# Antibody Fv design against translation initiation factor IF-1

Target, bacterial translation initiation factor IF-1: MADTEKLKMLGKIVEVLQGGNFRVQLENGITIMSHVSGKMRVNKINILPGDTVDVELSPYDLTRGRITYRHRDN

Starting Fv, numbered sequentially along each chain: VH: QVQLVQSGAEVKKPGASVKVSCKASGYTLTHHHMHWVRQAPGQGLEWMGRIIPGLDVTKYAPRLQDRVTMTRDTSTSTVYMELSSLRSEDTAVYYCARPDLMSLDYWGQGTTVTVSS VL: DVVMTQSPLSLPVTLGQPASISCKSSQSLLDEGGMILLNWFQQRPGQSPRRLIYWASTRASGVPDRFSGSGSGTDFTLKISRVEAEDVGVYYCMQSLQEPYTFGQGTRLEIK

Structure prediction before any mutation:
């Protein structure tokens, strides 16, 4: 069983950066750099400032995140 | 404007401890991590560790792990670095630095710690 | 730990001339998100370090455009197109791919 726990948090896009990277403010107020998942890139999901996203963090590396979903109410 | 203001210079004997403060203004302390970097006289820069003030979670450089403690007081927007069992080679300027975009975008003014017998 | 090696360690330059500083890492600094996590800092005499470049080539806000960064993988360069008197100081590269963050030894730039 793969028991690696990943933190999943809501975040809001603050700034679009280059190369599919974003400045994201997490629901706890922390601002981090995040990149989009390969699945979202392949599906051409457009992400803009103000969008609400799901962010996946490793419990062993909280300095970076991976965006896995964009919420439809954007 | 973001500012990181550190406590004043310290002179210590070997075996003592020192606690350096870093007061953050111009942003909410819990919204960013905080790193500590030191510089011995005439030498380069050494990363000591970081604290995540919003979570009170720390990570330290392995060389210092047994002697360094980082804490915070969110009510005063201040982080602290304490180094124990001081040796002469701990003589350095100690900096706090705020990370952003996987870099260190703002640095405190530095705190000189002198360890001498 | 990622070892960062700078050259030269001392760099005397004539005012108005270009300067180039090399930084080499013991492993690739490309992260999963496609960014190269290499940083350059300037430390003027008696001052704290100041960020110049992040992501290998992105100039930090307020940094003059005479500073540029380049490189990939393990080989990186900081260039100053025209050295000014205010550029005197020590320049450090730093990797932020993994903790502990590690710095090059520093390059002291002086006006001859």
């Amino acid at each position: 069983m793969a028991d690696t726990e990943k933190l999943k948090m809501l975040g809001k896009i603050v700034e679009v950066l280059q190369g599919g990277n974003f400045r994201v403010q997490l629901e706890n107020g922390i601002t981090i750099m995040s990149h989009v998942s390969g699945k979202m890139r392949v599906n051409k999901i457009n992400i803009l400032p103000g969008d609400t996203v799901d962010v996946e963090l490793s419990p062993y590396d909280l300095t970076r995140g991976r965006i896995t979903y964009r919420h439809r109410d954007n | 404007q973001v500012q990181l203001v550190q406590s004043g210079a310290e002179v210590k004997k070997p075996g003592a401890s020192v606690k350096v403060s870093c007061k953050a203004s111009g942003y909410t302390l819990t919204h960013h991590h905080m790193h500590w970097v030191r510089q011995a006289p005439g030498q380069g820069l050494e990363w000591m560790g970081r604290i995540i003030p919003g979570l009170d979670v720390t990570k330290y450089a392995p060389r210092l792990q047994d002697r360094v403690t980082m804490t915070r007081d969110t009510s005063t927007s201040t982080v602290y670095m304490e180094l124990s069992s001081l040796r002469s080679e701990d003589t350095a300027v100690y900096y706090c630095a705020r990370p952003d975009l996987m870099s260190l975008d703002y640095w405190g003014q530095g705190t000189t710690v002198t360890v001498s017998s | 730990d990622v070892v960062m090696t700078q050259s030269p360690l001392s760099l005397p330059v004539t005012l108005g001339q270009p300067a180039s500083i090399s930084c080499k890492s013991s492993q690739s600094l490309l992260d999963e998100g496609g960014m190269i996590l290499l940083n350059w800092f300037q430390q003027r005499p008696g001052q704290s370090p100041r960020r110049l470049i992040y992501w290998a080539s992105t100039r930090a806000s307020g940094v003059p455009d005479r500073f540029s960064g380049s490189g990939s993988g393990t080989d990186f360069t900081l260039k100053i197109s025209r050295v000014e008197a205010e550029d005197v100081g020590v320049y450090y590269c730093m990797q932020s791919l993994q903790e502990p963050y590690t710095f090059g030894q520093g390059t002291r730039l002086e006006i001859k």

All structures and binding changes here were computed by a model, not measured.

## Heavy-chain CDR-H1 and other contact loops

The first mutant combined heavy-chain p.His31Asn and p.Met102Phe with light-chain p.Glu99Leu. Heavy-chain His31 had hydrogen-bonded to target Gln25, touched Gly29 and paired backbones with target Thr31. Heavy-chain Met102 had rested on target Met33, Thr63 and Arg64, while light-chain Glu99 grazed target Thr63. Computationally, this binder bound far less favorably than the parent sequence. No reliable pose emerged to show which swap was responsible.

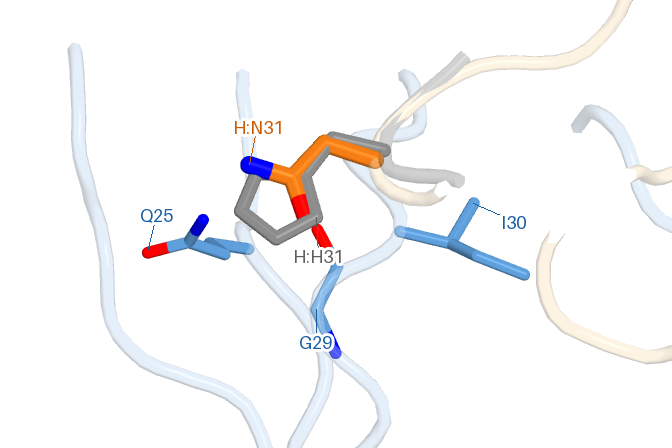
Heavy-chain p.His31Asn (old side chain gray, new orange) beside target Gln25, Gly29 and Ile30 (blue). Here and below, any dashes link polar atoms that lie close in one sampled model; a bond that most other predictions lack is treated as absent in the text.

Heavy-chain p.His31Thr alone replaced the same histidine next to target Gln25 and Gly29. In silico, affinity improved, and this mutant became the parent sequence. The threonine kept only the backbone hydrogen bond to target Thr31, while heavy-chain His33 gained contact with target Leu62. The bond to target Gln25 was apparently dispensable, and a smaller residue may have let the loop settle better.

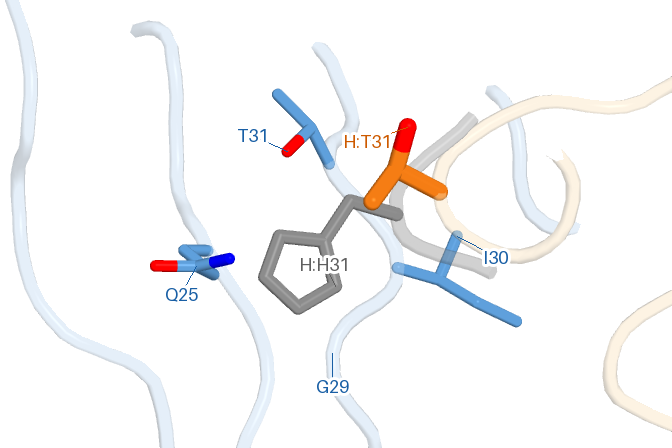
Heavy-chain p.His31Thr with target Gln25, Gly29, Ile30 and Thr31.

Heavy-chain p.His33Phe came with light-chain p.Glu32Gln. The histidine had lain against target Leu62 and Thr63, and the glutamate had brushed target His35 and Arg66. This mutant was expected to fall far short of the parent sequence in binding. Its placement was uncertain, leaving the cause open.

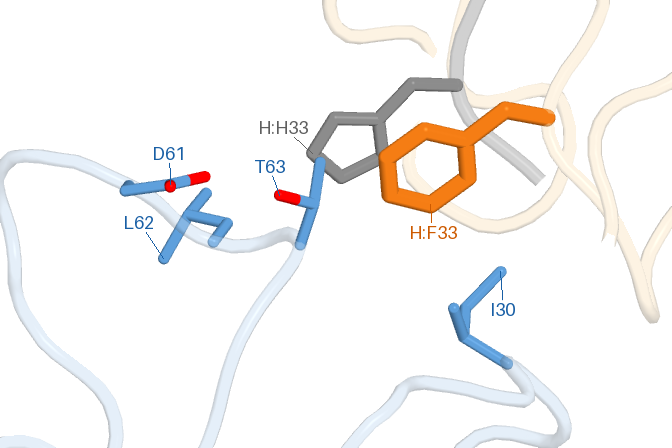
Heavy-chain p.His33Phe with target Ile30, Asp61, Leu62 and Thr63.

## Light-chain CDR-L1 and the surrounding loops

Light-chain p.Gly33Ala added a methyl group where glycine had skimmed target Gly19, Asn21 and His35. Carrying it, the binder was impaired in predicted binding relative to the parent sequence. Alanine did make closer contact with target His35, so the loss may have reflected a need for glycine's small size or flexibility.

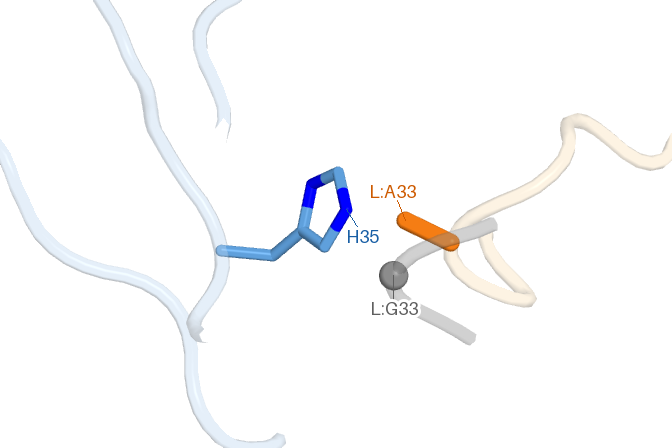
Light-chain p.Gly33Ala beside target His35.

Light-chain p.Gly33Asn changed that glycine again, alongside heavy-chain p.His33Leu and p.Leu101Pro. The histidine had contacted target Leu62 and Thr63, and the leucine target Leu17. Where these swaps were made, modelled affinity dropped steeply. No trustworthy pose was found. Losing glycine or adding proline could have distorted a loop, but neither was isolated here.

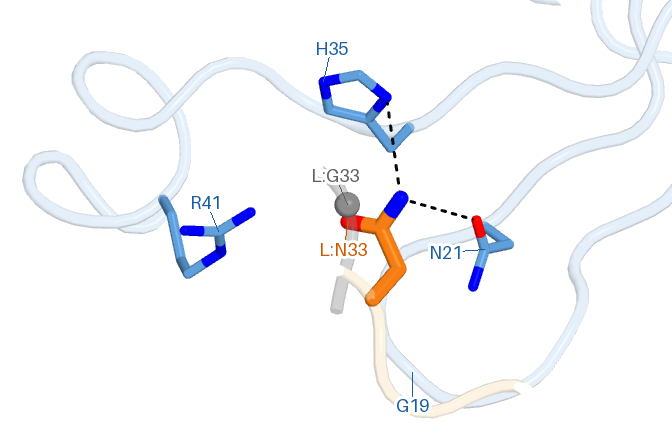
Light-chain p.Gly33Asn with target Gly19, Asn21, His35 and Arg41.

Heavy-chain p.Leu55Ile and p.Leu101Ala were combined with light-chain p.Leu97Phe. These leucines had touched target Ile30, Leu17 and, faintly, Arg64, respectively. Computationally, the mutant bound much more weakly than the parent sequence. Its binding mode was unresolved, so no single swap could be blamed.

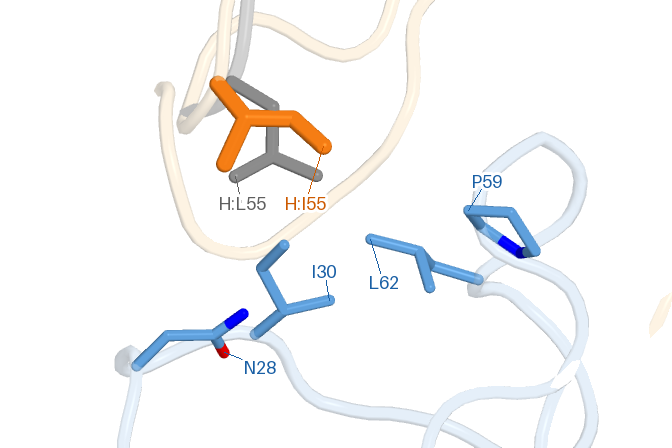
Heavy-chain p.Leu55Ile, laid onto the parent sequence's pose, with target Asn28, Ile30, Pro59 and Leu62.

Light-chain p.Asp31Ser replaced an aspartate that had leaned on target Arg64 and formed a salt bridge with it. In silico, affinity declined sharply relative to the parent sequence. The complex could not be placed reliably. Since neutral serine cannot form a salt bridge, this lone swap suggested that the charge pair was an anchor.

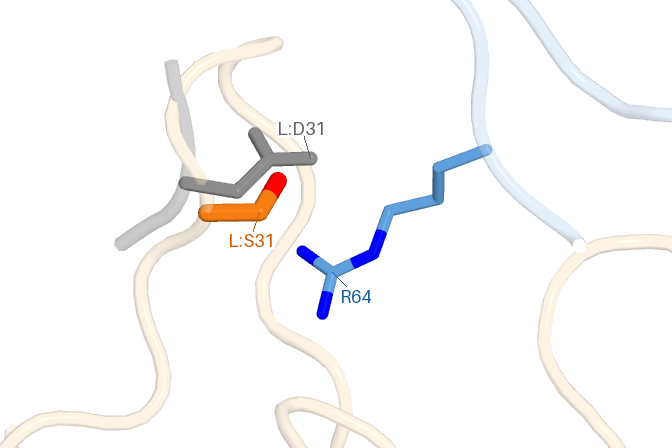
Light-chain p.Asp31Ser beside target Arg64.

## Around heavy-chain CDR-H2 and CDR-H3

Heavy-chain p.Ile52Trp, p.Pro99Ser and p.Leu101Glu were made together. The isoleucine had met target Leu62 and the leucine target Leu17, while the proline had no lasting contact. Given these swaps, binding was expected to fall well below that of the parent sequence. The pose was uncertain, though tryptophan's bulk or a charge beside target Leu17 could have contributed.

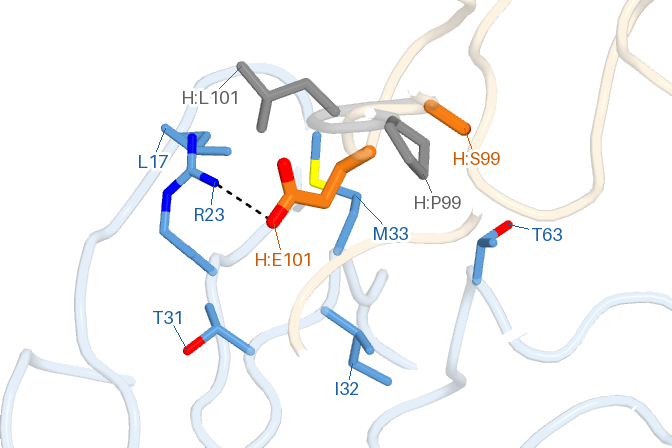
Heavy-chain p.Leu101Glu and p.Pro99Ser with target Leu17, Arg23, Met33 and Thr63.

Heavy-chain p.Val57Ala and p.Pro99Leu changed residues that had made no steady contact with the target. Carrying both, the binder was greatly improved in predicted binding and became the parent sequence. The new leucine reached target Thr63, while the alanine still had no stable partner. Light-chain Met35 gained contact with target Met33, and heavy-chain His33 lost target Leu62. Added hydrophobic packing by the leucine was a plausible cause, although neither swap was tested alone.

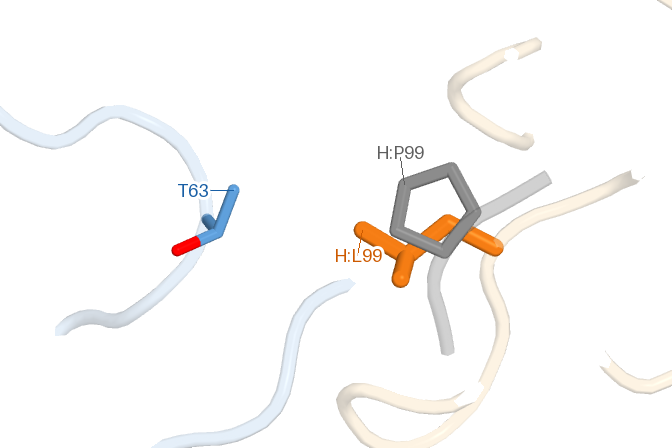
Heavy-chain p.Pro99Leu beside target Thr63.

Heavy-chain p.Leu101Asp was paired with light-chain p.Leu97Trp. The heavy-chain leucine had nestled against target Leu17 and Arg23, and the light-chain leucine's backbone had hydrogen-bonded to target Arg64. With these swaps, computed affinity slid far below that of the parent sequence. No dependable pose showed whether the new charge or the added bulk was at fault.

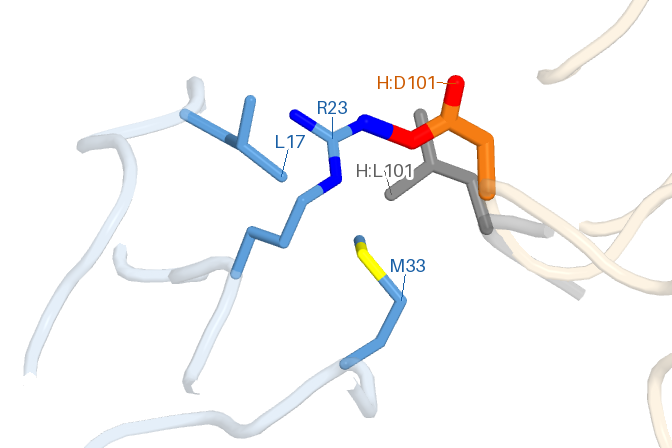
Heavy-chain p.Leu101Asp with target Leu17, Arg23 and Met33.

Heavy-chain p.Leu101Ala shortened the same leucine, while light-chain p.Met35Phe replaced a methionine lying across target Gln18, Asn21 and Met33. Computationally, binding compared very unfavorably with that of the parent sequence. The interface was unresolved. Alanine may have left a gap, or the rigid ring may have fitted less well than flexible methionine.

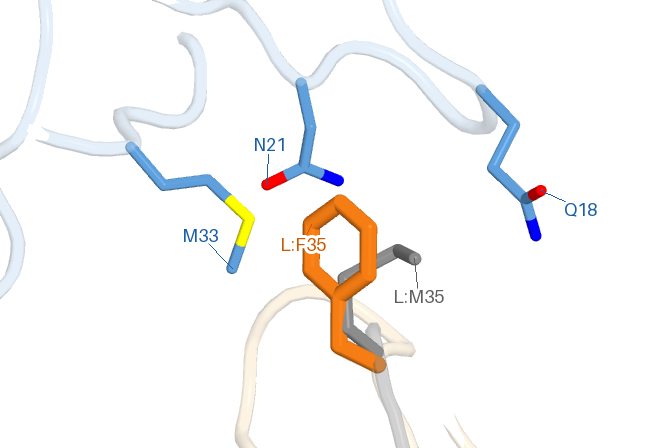
Light-chain p.Met35Phe, laid onto the parent sequence's pose, with target Gln18, Asn21 and Met33.

Heavy-chain p.Gly54Lys put a long side chain where glycine had only grazed target Ile30. In silico, affinity was on par with that of the parent sequence, which was retained. Lysine lay against target Asn28 and Ile30, but the cost of ordering its flexible chain may have offset those contacts.

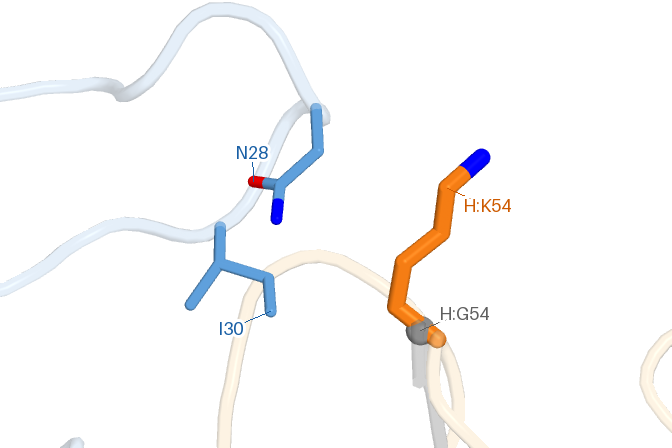
Heavy-chain p.Gly54Lys with target Asn28 and Ile30.

## The target surface around Arg23, Met33 and Arg64

Heavy-chain p.His33Phe was combined with light-chain p.Leu37Phe and p.Leu97Phe. The histidine had touched target Thr63. Light-chain Leu37 had rested on target Arg64, to which light-chain Leu97 made a backbone hydrogen bond. This mutant was expected to surpass the parent sequence in binding, and took its place.

Heavy-chain Phe33 covered target Leu62 and Thr63, light-chain Phe37 spanned target Met33 and Arg64, and light-chain Phe97 kept the backbone bond. Heavy-chain Leu101 took over from Met102 in contacting target Met33, and light-chain Asp31 added packing against target Arg64. The rings probably filled the interface more fully, though none could be credited alone. Two of these swaps had appeared in much poorer mutants, so the accompanying changes evidently mattered.

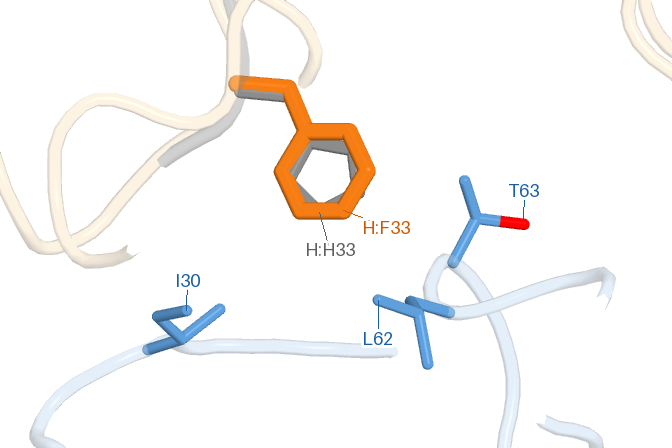
Heavy-chain p.His33Phe with target Ile30, Leu62 and Thr63.

Heavy-chain p.Asp100Tyr and p.Leu101Asp came with light-chain p.Phe97Tyr. The original aspartate had formed a salt bridge with target Arg23, the leucine had touched target Leu17, Arg23 and Met33, and the phenylalanine's backbone had bonded to target Arg64. Carrying these swaps, the binder was severely impaired in predicted binding. Heavy-chain Tyr100 lay against target Arg23 and hydrogen-bonded to it, heavy-chain Asp101 supplied the salt bridge, and light-chain Tyr97 kept the backbone bond. The rearranged polar contacts seemingly could not make up for lost hydrophobic packing on target Leu17 and Met33.

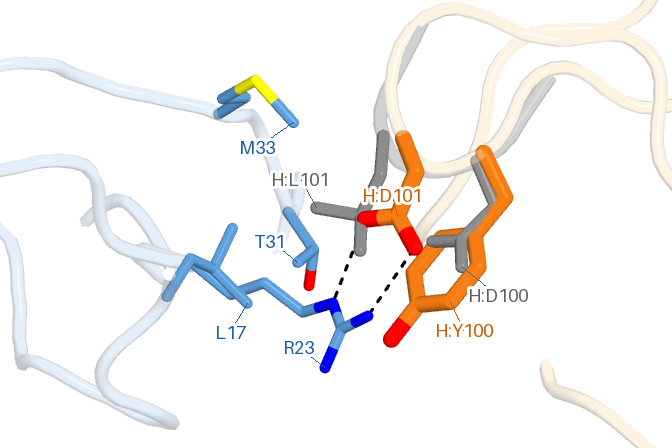
Heavy-chain p.Leu101Asp and p.Asp100Tyr with target Leu17, Arg23, Thr31 and Met33.

Heavy-chain p.Leu55Ile and p.Leu101Glu were joined by light-chain p.Met35Asp. Heavy-chain Leu55 had contacted target Ile30, and heavy-chain Leu101 target Leu17, Arg23 and Met33. The methionine had lain along target Gln18 and Asn21. Where these swaps were made, modelled affinity fell steeply, and the parent sequence was kept. No credible pose emerged, but placing acids at two packing positions may have been costly.

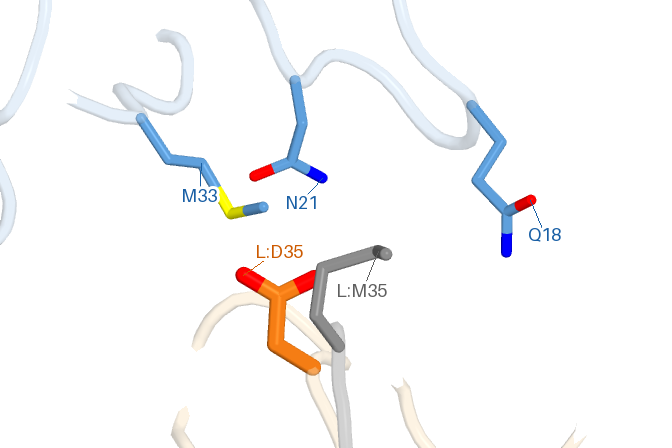
Light-chain p.Met35Asp, laid onto the parent sequence's pose, with target Gln18, Asn21 and Met33.

## The whole interface

The best design carried heavy-chain p.His31Thr, p.His33Phe, p.Val57Ala and p.Pro99Leu with light-chain p.Leu37Phe and p.Leu97Phe. Its interface was confidently modelled, and its predicted binding was far better than the starting Fv's.

Final sequence: VH: QVQLVQSGAEVKKPGASVKVSCKASGYTLTTHFMHWVRQAPGQGLEWMGRIIPGLDATKYAPRLQDRVTMTRDTSTSTVYMELSSLRSEDTAVYYCARLDLMSLDYWGQGTTVTVSS VL: DVVMTQSPLSLPVTLGQPASISCKSSQSLLDEGGMIFLNWFQQRPGQSPRRLIYWASTRASGVPDRFSGSGSGTDFTLKISRVEAEDVGVYYCMQSFQEPYTFGQGTRLEIK

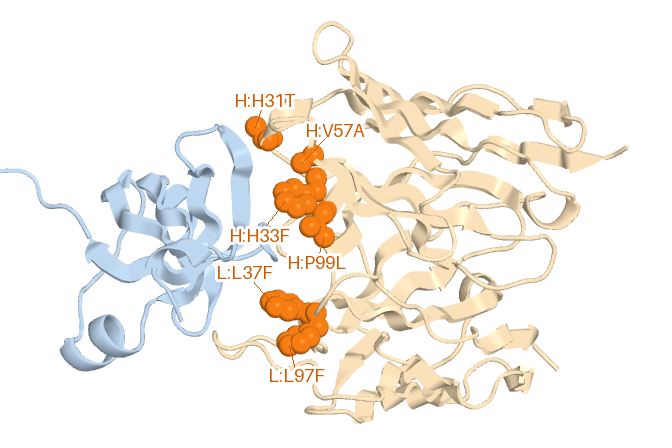
The final complex, with the target pale blue, the binder pale orange and side chains that differ from the start as orange spheres.

The predictions favored hydrophobic packing supported by salt bridges, from light-chain Asp31 to target Arg64 and from heavy-chain Asp100 to target Arg23. Heavy-chain Leu101, light-chain Phe37 and light-chain Trp55 covered the target patch around Leu17 and Met33, with light-chain Met35 alongside. Heavy-chain Phe33, Ile52, Leu55 and Met102 covered target Ile30 and Leu62 through Arg64. Threonine was preferred to histidine at heavy-chain position 31, and leucine at heavy-chain position 99 accompanied the largest gain.

The predictions disfavored removing the charge of light-chain Asp31 or enlarging light-chain Gly33. Every mutant that replaced heavy-chain Leu101 or light-chain Met35 also fared far worse, although always with other swaps present. Extra contact alone, as at heavy-chain position 54, did not ensure better predicted binding.